Minibinder Mutations on an Archaeal Methyltransferase

The target is the constitutive methylated-DNA--protein-cysteine methyltransferase from Archaea.

Target sequence: MVSFRCFEENKNTVLDQVRFFVNETDALNYILREKLEIFEDNSLTDCKEILALKELILNYLSGKNFNLFDSIKALNINLAEEEKFTTEFSRNVIKSLINLDRGEKTTYSEIGAKIGSKAYRAIGNVLRKNPLPLIIPCHRVLKKSGDIGGFMGESDKSWQVNLKKNLLKIEESN

Starting binder sequence: MIKLRKIPFGKDEDGNELFAIIKEDEDSDYIYYYLVKKTPDGIFKVFPFRRSKKDNIFVYKKRSPKKFKSFEDLKQFILEQN

Every structure and binding effect described here is computed; none has been measured in a laboratory.

What happens if the starting binder takes A20M/I57V, one mutation on strand 2 and one on strand 5?

Prediction: the pair is strongly harmful, and the starting binder remains the working design. Binder I57 sits against the target's V2, F4, I57 and L58; V57 keeps all of these but the target's I57. M20 settles against target L28, which A20 only grazed. Elsewhere, binder R5 loses its salt bridge with target E24. Valine's smaller side chain may fill the apolar patch less well, though the two mutations cannot be separated.

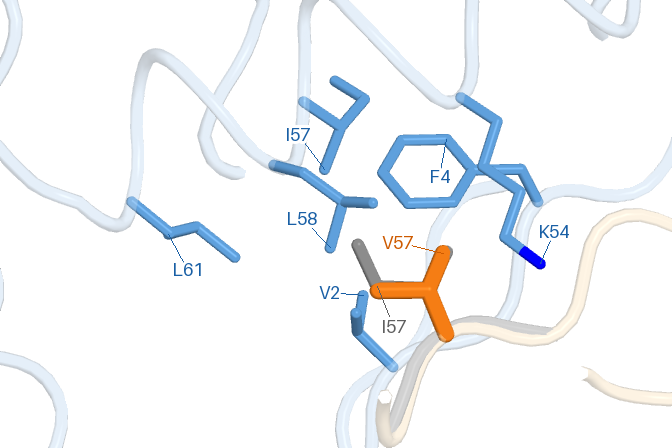
Close-up of I57V, with the old side chain in gray, the new one in orange and target residues V2, F4, K54, I57, L58 and L61 in blue. Each close-up shows one of several predicted models, with close polar atoms joined by dashes; some don't hold up in repeat predictions, and the text doesn't count them.

What does L18E/I22H do, placing two polar side chains on strand 2?

Prediction: the double mutant is inferior by the score, so the working design is unchanged. Binder L18 lies on the target's L32 and R33. E18 stays near L32 and forms a salt bridge with R33, while H22 keeps only a slight contact with target E24. The new charge pair comes with losses nearby: the backbone hydrogen bond from binder K11 to R33, and one from the side chain of binder K37 to the backbone of target E34. Those losses may outweigh the gain.

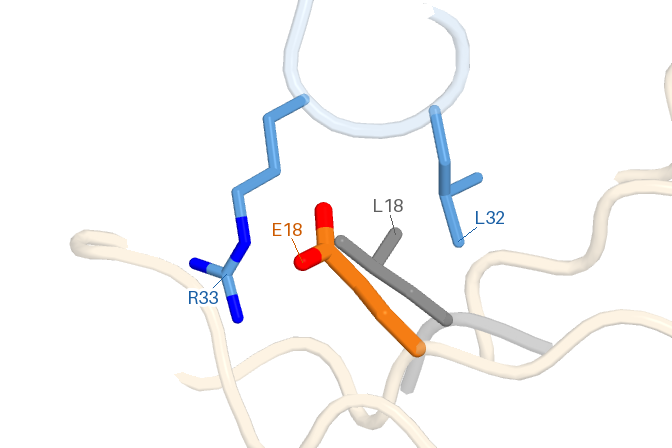
Close-up of L18E with the target's L32 and R33.

How does the binder respond to I22Y/P65K, on strand 2 and in the loop after strand 5?

Prediction: predicted affinity is lower, and the working design stays as it was. Y22 touches target E24 only lightly, much as I22 did. Binder P65 rests on target E37, whereas K65 moves to I38. Two salt bridges disappear elsewhere, binder R5 with target E24 and binder K45 with target E37. Losing those charge pairs is a plausible reason for the drop, but neither mutation can be blamed alone.

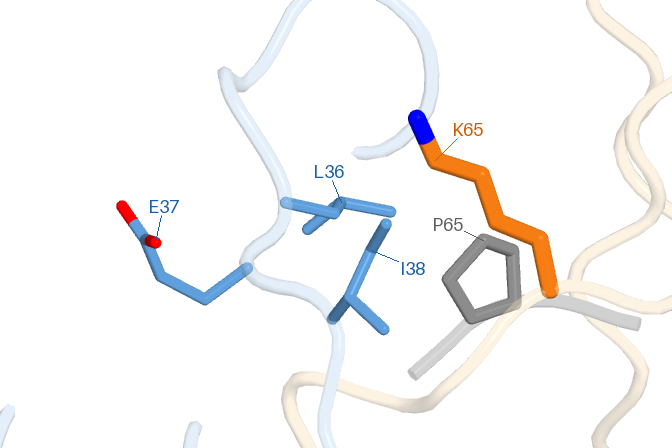
Close-up of P65K with the target's L36, E37 and I38.

What follows from D55V/K61R, in the loop before strand 5 and on the strand itself?

Prediction: this version is superior by the score and becomes the working design. V55 keeps D55's contact with target L58, and an apolar side chain probably suits that leucine better than a charged one. K61 lies against the target's C6 and I50 and pairs with E8; R61 keeps C6 and pairs with D46 instead. There are costs, including the salt bridge between binder K62 and target D16. The mutations arrive together, so their shares are unknown.

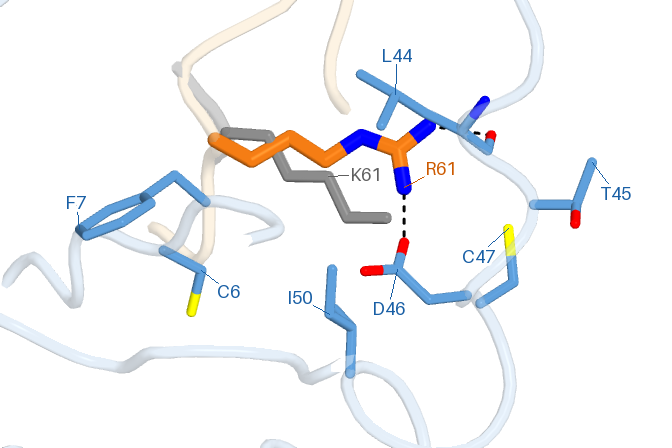
Close-up of K61R with the target's C6, F7, L44, T45, D46, C47 and I50.

Can strands 3 and 4 accept K37F/F47N?

Prediction: the change is expected to hurt, and the working design is kept. The side chain of binder K37 hydrogen-bonds to the backbone of target L32 and E34. F37 cannot make those bonds and simply lies on L32. Binder F47 covers the target's L36 and E37, while N47 has only a slight contact with L36. A likely reason is that each site receives the wrong polarity. Binder R63 also loses its backbone hydrogen bonds to target L36 and I38.

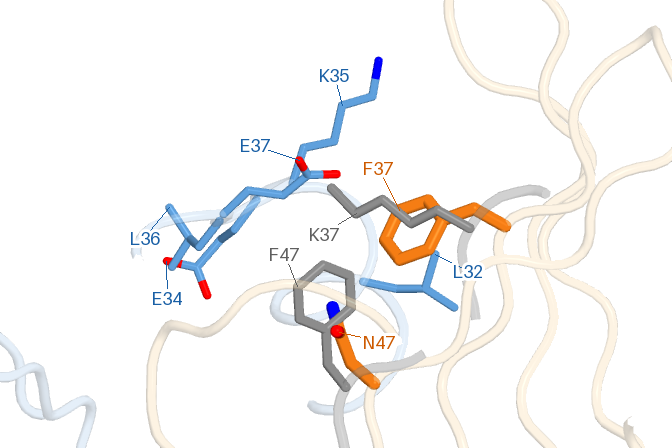
Close-up of K37F and F47N with the target's L32, E34, K35, L36 and E37.

Is there room for F9W/K45I, a larger aromatic on strand 1 and an apolar residue on strand 4?

Prediction: predicted affinity is much lower, and the working design does not change. W9 still covers the target's T25, L28, N29 and L32, but the backbone hydrogen bond from position 9 to target R33 is gone. I45 has no steady partner where K45 paired with target E37. The hydrogen bonds of binder K11 and K37 vanish too. Tryptophan's extra bulk may disturb this edge of the interface, although losing the lysine's charge could matter as well.

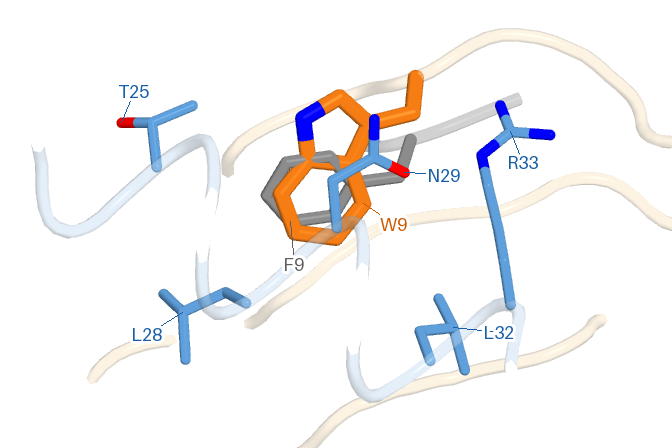
Close-up of F9W with the target's T25, L28, N29, L32 and R33.

What does I22L/R61P do to the design that now carries R61?

Prediction: it is expected to be a weaker binder, leaving the working design in place. L22 keeps the same faint contacts with target E24 and L28 as I22. At position 61, the salt bridge with target D46 is lost, and P61 only skims the target's C6, L36 and T45. Binder R50 picks up a salt bridge with D46. Proline carries no charge to replace arginine's, which may account for part of the loss.

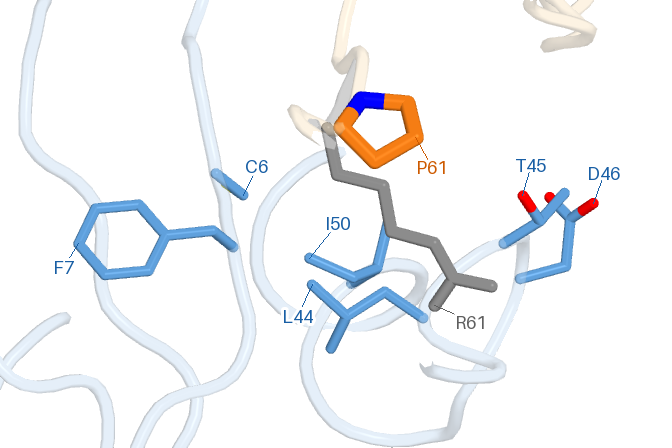
Close-up of R61P with the target's C6, F7, L44, T45, D46 and I50.

How does I22M/F47L fare, with both replacements still apolar?

Prediction: the mutant is inferior by the score, and the working design carries on. M22 retains only a light touch on target E24. The larger difference is at position 47, where F47 covers target L36 and E37 but L47 makes just slight contacts with I31 and L36. The salt bridge between binder K45 and target E37 also goes. Leucine is apolar but lacks the broad aromatic face, which may explain the thinner coverage.

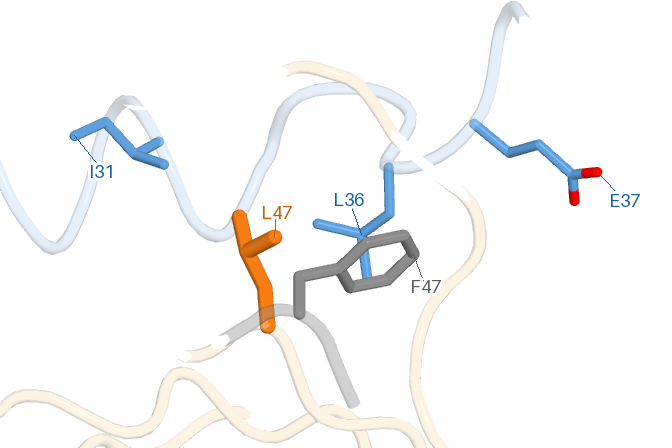
Close-up of F47L with the target's I31, L36 and E37.

Does L18F/R50K, with a larger apolar group on strand 2 and a swap of one positive charge for another on strand 4, change the outcome?

Prediction: yes, it is predicted to be harmful, and the working design stands. F18 keeps both of L18's partners, target L32 and R33. K50 sits lightly by target K54, so two positive charges still lie close together. These direct contacts do not explain the result. The hydrogen bonds of binder K11 and K37 to the target are lost, perhaps because the bulkier F18 disturbs its surroundings.

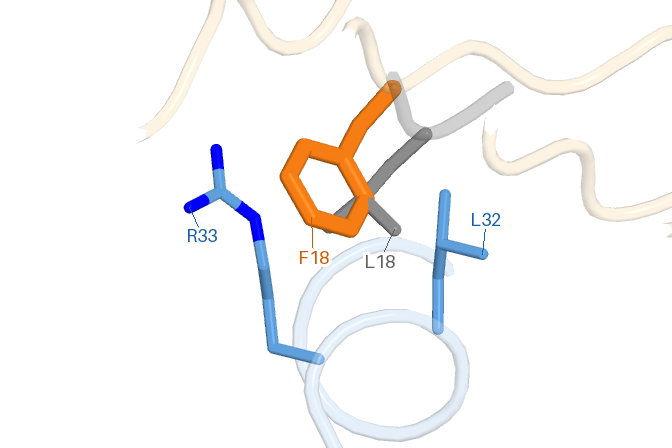
Close-up of L18F with the target's L32 and R33.

What becomes of strands 1 and 3 under F9L/L35P?

Prediction: this pair is far inferior by the score, and the working design remains. L9 only brushes the target residues that F9 covers, T25, L28, N29 and L32, and its backbone hydrogen bond to R33 is missing. P35 trades target I31 for L28 while keeping L32. Binder K45 loses its salt bridge with target E37. The smaller, non-aromatic L9 probably covers the helix less well, but P35 may contribute just as much.

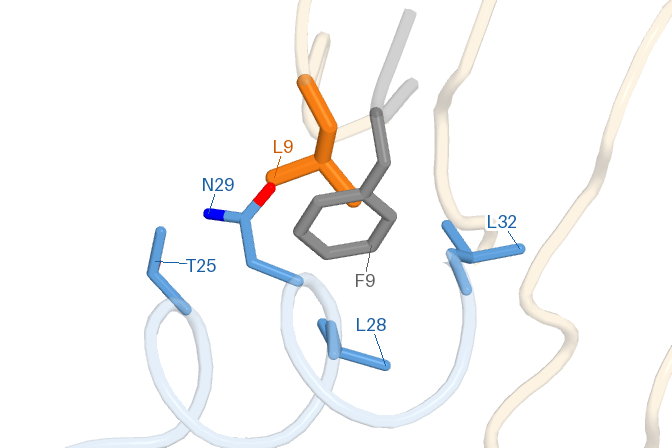
Close-up of F9L with the target's T25, L28, N29 and L32.

What if position 9 turns polar and position 63 turns aromatic, as in F9S/R63F?

Prediction: predicted affinity is lower, so the working design is not replaced. S9 hydrogen-bonds to target N29 and R33 and keeps the backbone bond to R33, but F9's broad apolar contact is gone. F63 settles on target L44 and keeps its backbone hydrogen bond to L36, losing the one to I38. Serine is probably too small to replace the phenylalanine's coverage, even with its new hydrogen bonds.

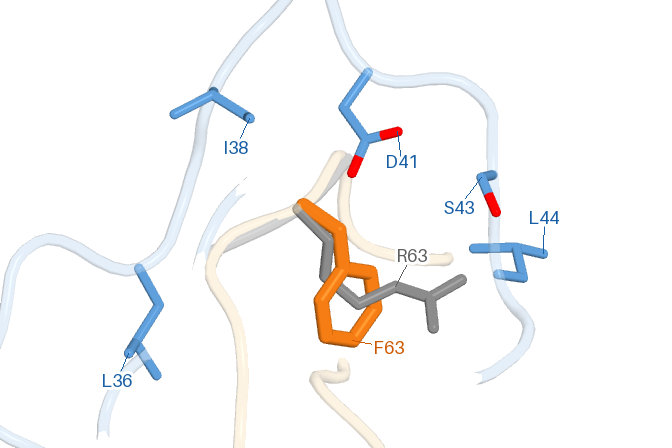
Close-up of R63F with the target's L36, I38, D41, S43 and L44.

How does the interface take L18I/Y33D, a subtle mutation on strand 2 beside a drastic one on strand 3?

Prediction: the result is a much weaker expected binder, and the working design is retained. I18 holds the same target residues as L18, L32 and R33. Binder Y33 hydrogen-bonds to target E24 and lies over both E24 and L28; D33 keeps only L28. Aspartate and E24 are both negative, so repulsion may add to the lost contact, though L18I cannot be fully cleared.

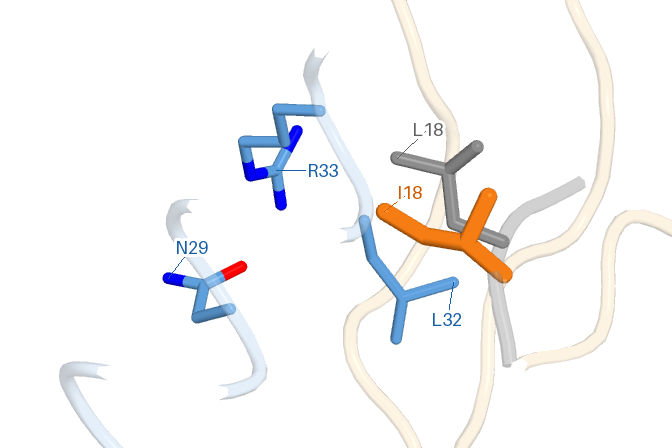
Close-up of L18I with the target's N29, L32 and R33.

Does D12E/K62F, which removes a positive charge beside the target's own R5, alter binding?

Prediction: it does, and is expected to hurt; the working design stays put. E12 has no steady contact, where D12 had a faint one with target R33. F62 keeps target R5 and L36 and the backbone hydrogen bonds with C6, but drops F7. Relieving the like charges at R5 is evidently not enough in this pairing. Binder K11 also loses its backbone bond to R33, and the contacts leave the cause unsettled.

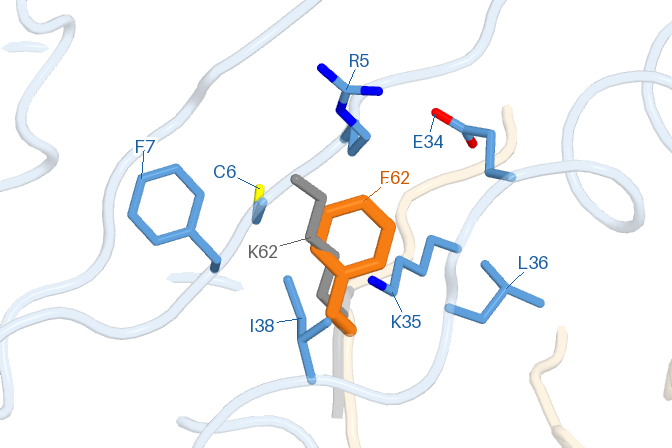
Close-up of K62F with the target's R5, C6, F7, E34, K35, L36 and I38.

What does I57W/S64T bring, with a large aromatic on strand 5 and one extra methyl group in the following loop?

Prediction: predicted affinity is higher, and this becomes the working design. Binder I57 lies on the target's V2, F4 and I57. W57 keeps all three and adds K54, L58 and L61, while T64 preserves S64's hydrogen bond to the backbone of target I38. Some neighboring contacts go, such as V55 with target L58. Tryptophan's large apolar surface probably suits this greasy patch, though S64T may also help.

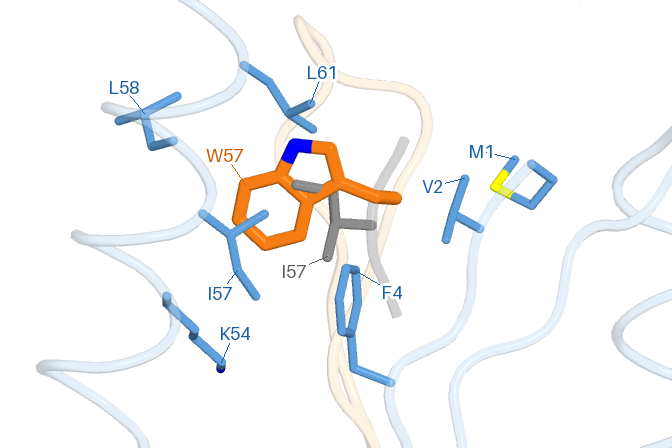
Close-up of I57W with the target's M1, V2, F4, K54, I57, L58 and L61.

Can the loop after strand 5 take K62Y/R63E?

Prediction: the double mutant is inferior by the score, and the working design holds. Y62 gains hydrogen bonds to target R5 and E34 and reaches F39, while giving up F7. E63 lies against target N42 but loses both backbone hydrogen bonds, to L36 and I38. T64's bond to I38 goes too. The lost anchoring around position 63 may outweigh what Y62 gains.

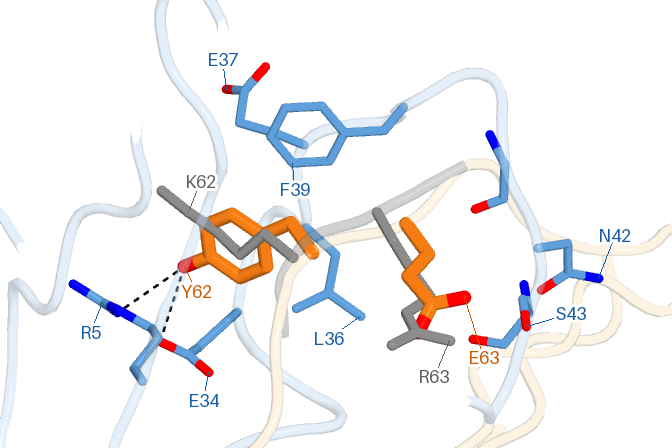
Close-up of K62Y and R63E with the target's R5, E34, L36, E37, F39, D41, N42 and S43.

What is the effect of R51E/Y60I, a charge reversal on strand 4 and the loss of an aromatic on strand 5?

Prediction: it is severely harmful, and the working design is untouched. Binder R51 pairs with target E24 and rests on M1; E51 pairs with K54 instead. Y60 spreads over the target's S3, F4, R5, I31 and L36 and hydrogen-bonds to E34. I60 keeps the backbone bonds to F4 and C6, but its side chain holds only I31. Isoleucine has neither the ring nor the hydroxyl, a probable part of the loss.

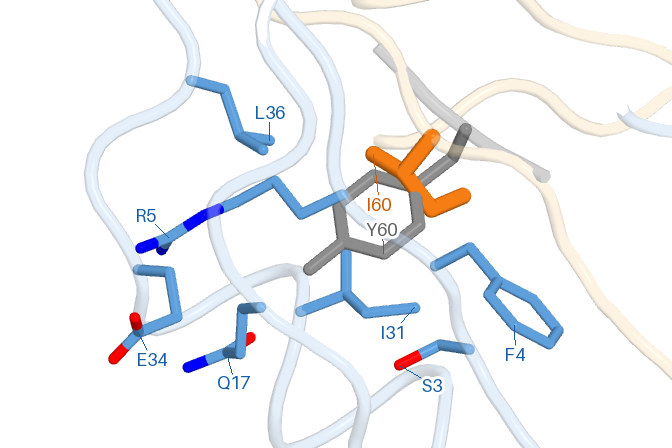
Close-up of Y60I with the target's S3, F4, R5, Q17, I31, E34 and L36.

And what of F47K/R63A, on strand 4 and in the loop?

Prediction: it is expected to be a weaker binder, so the working design survives. K47 makes only slight contacts with target I31, E34 and L36, where F47 covered L36 and E37. A63 grazes D41 and N42 and lacks R63's backbone hydrogen bonds to L36 and I38. The salt bridges of binder R5 with target E24 and binder K45 with target E37 also vanish. Swapping an aromatic for a charged chain beside L36 may be part of the cause.

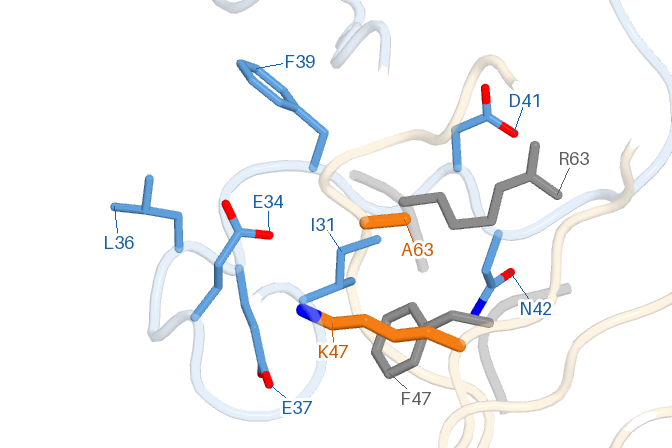
Close-up of R63A and F47K with the target's I31, E34, L36, E37, F39, D41 and N42.

The best design overall is therefore the one that took D55V/K61R and then I57W/S64T. It is predicted to be far superior to the starting binder.

Best binder sequence: MIKLRKIPFGKDEDGNELFAIIKEDEDSDYIYYYLVKKTPDGIFKVFPFRRSKKVNWFVYRKRTPKKFKSFEDLKQFILEQN

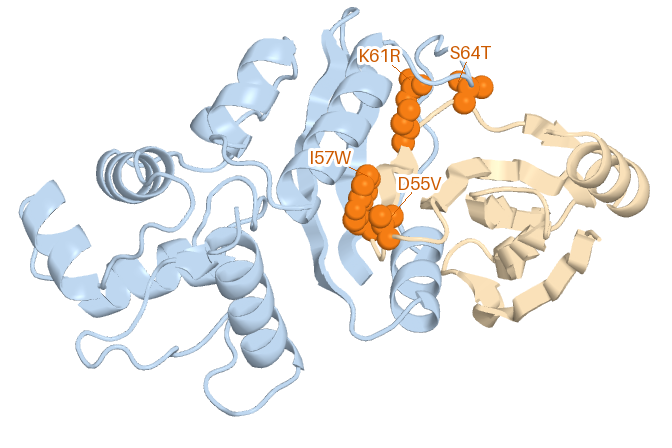
The whole final complex, with the target in pale blue, the binder in pale orange and the side chains that differ from the start as orange spheres.

What does this target want from a binder? The predictions favor a large apolar side chain at position 57, over the target's V2, F4, I57, L58 and L61: valine there sits in a losing pair, tryptophan in a winning one. They favor keeping the phenylalanines at 9 and 47, since every replacement tried there belongs to a weaker design, whether polar, smaller or, at 9, larger. Y33 and Y60 appear to need both an aromatic ring and a hydrogen-bonding group, facing E24 and E34 respectively. Leucine remains the safest choice at 18. Positive side chains suit the target's acidic residues, with R51 near E24 and K45 near E37, and K37 is best kept for its bonds to the target's backbone. Arginine at 61 does better than proline, and R63 is best left alone, as is K62 despite its closeness to the target's R5. What to avoid is a negative charge facing E24, small or polar groups on the apolar patches, and changes that cost the backbone hydrogen bonds along the edges. Almost all of these mutations were tested in pairs, so each lesson is a lean, not a proof.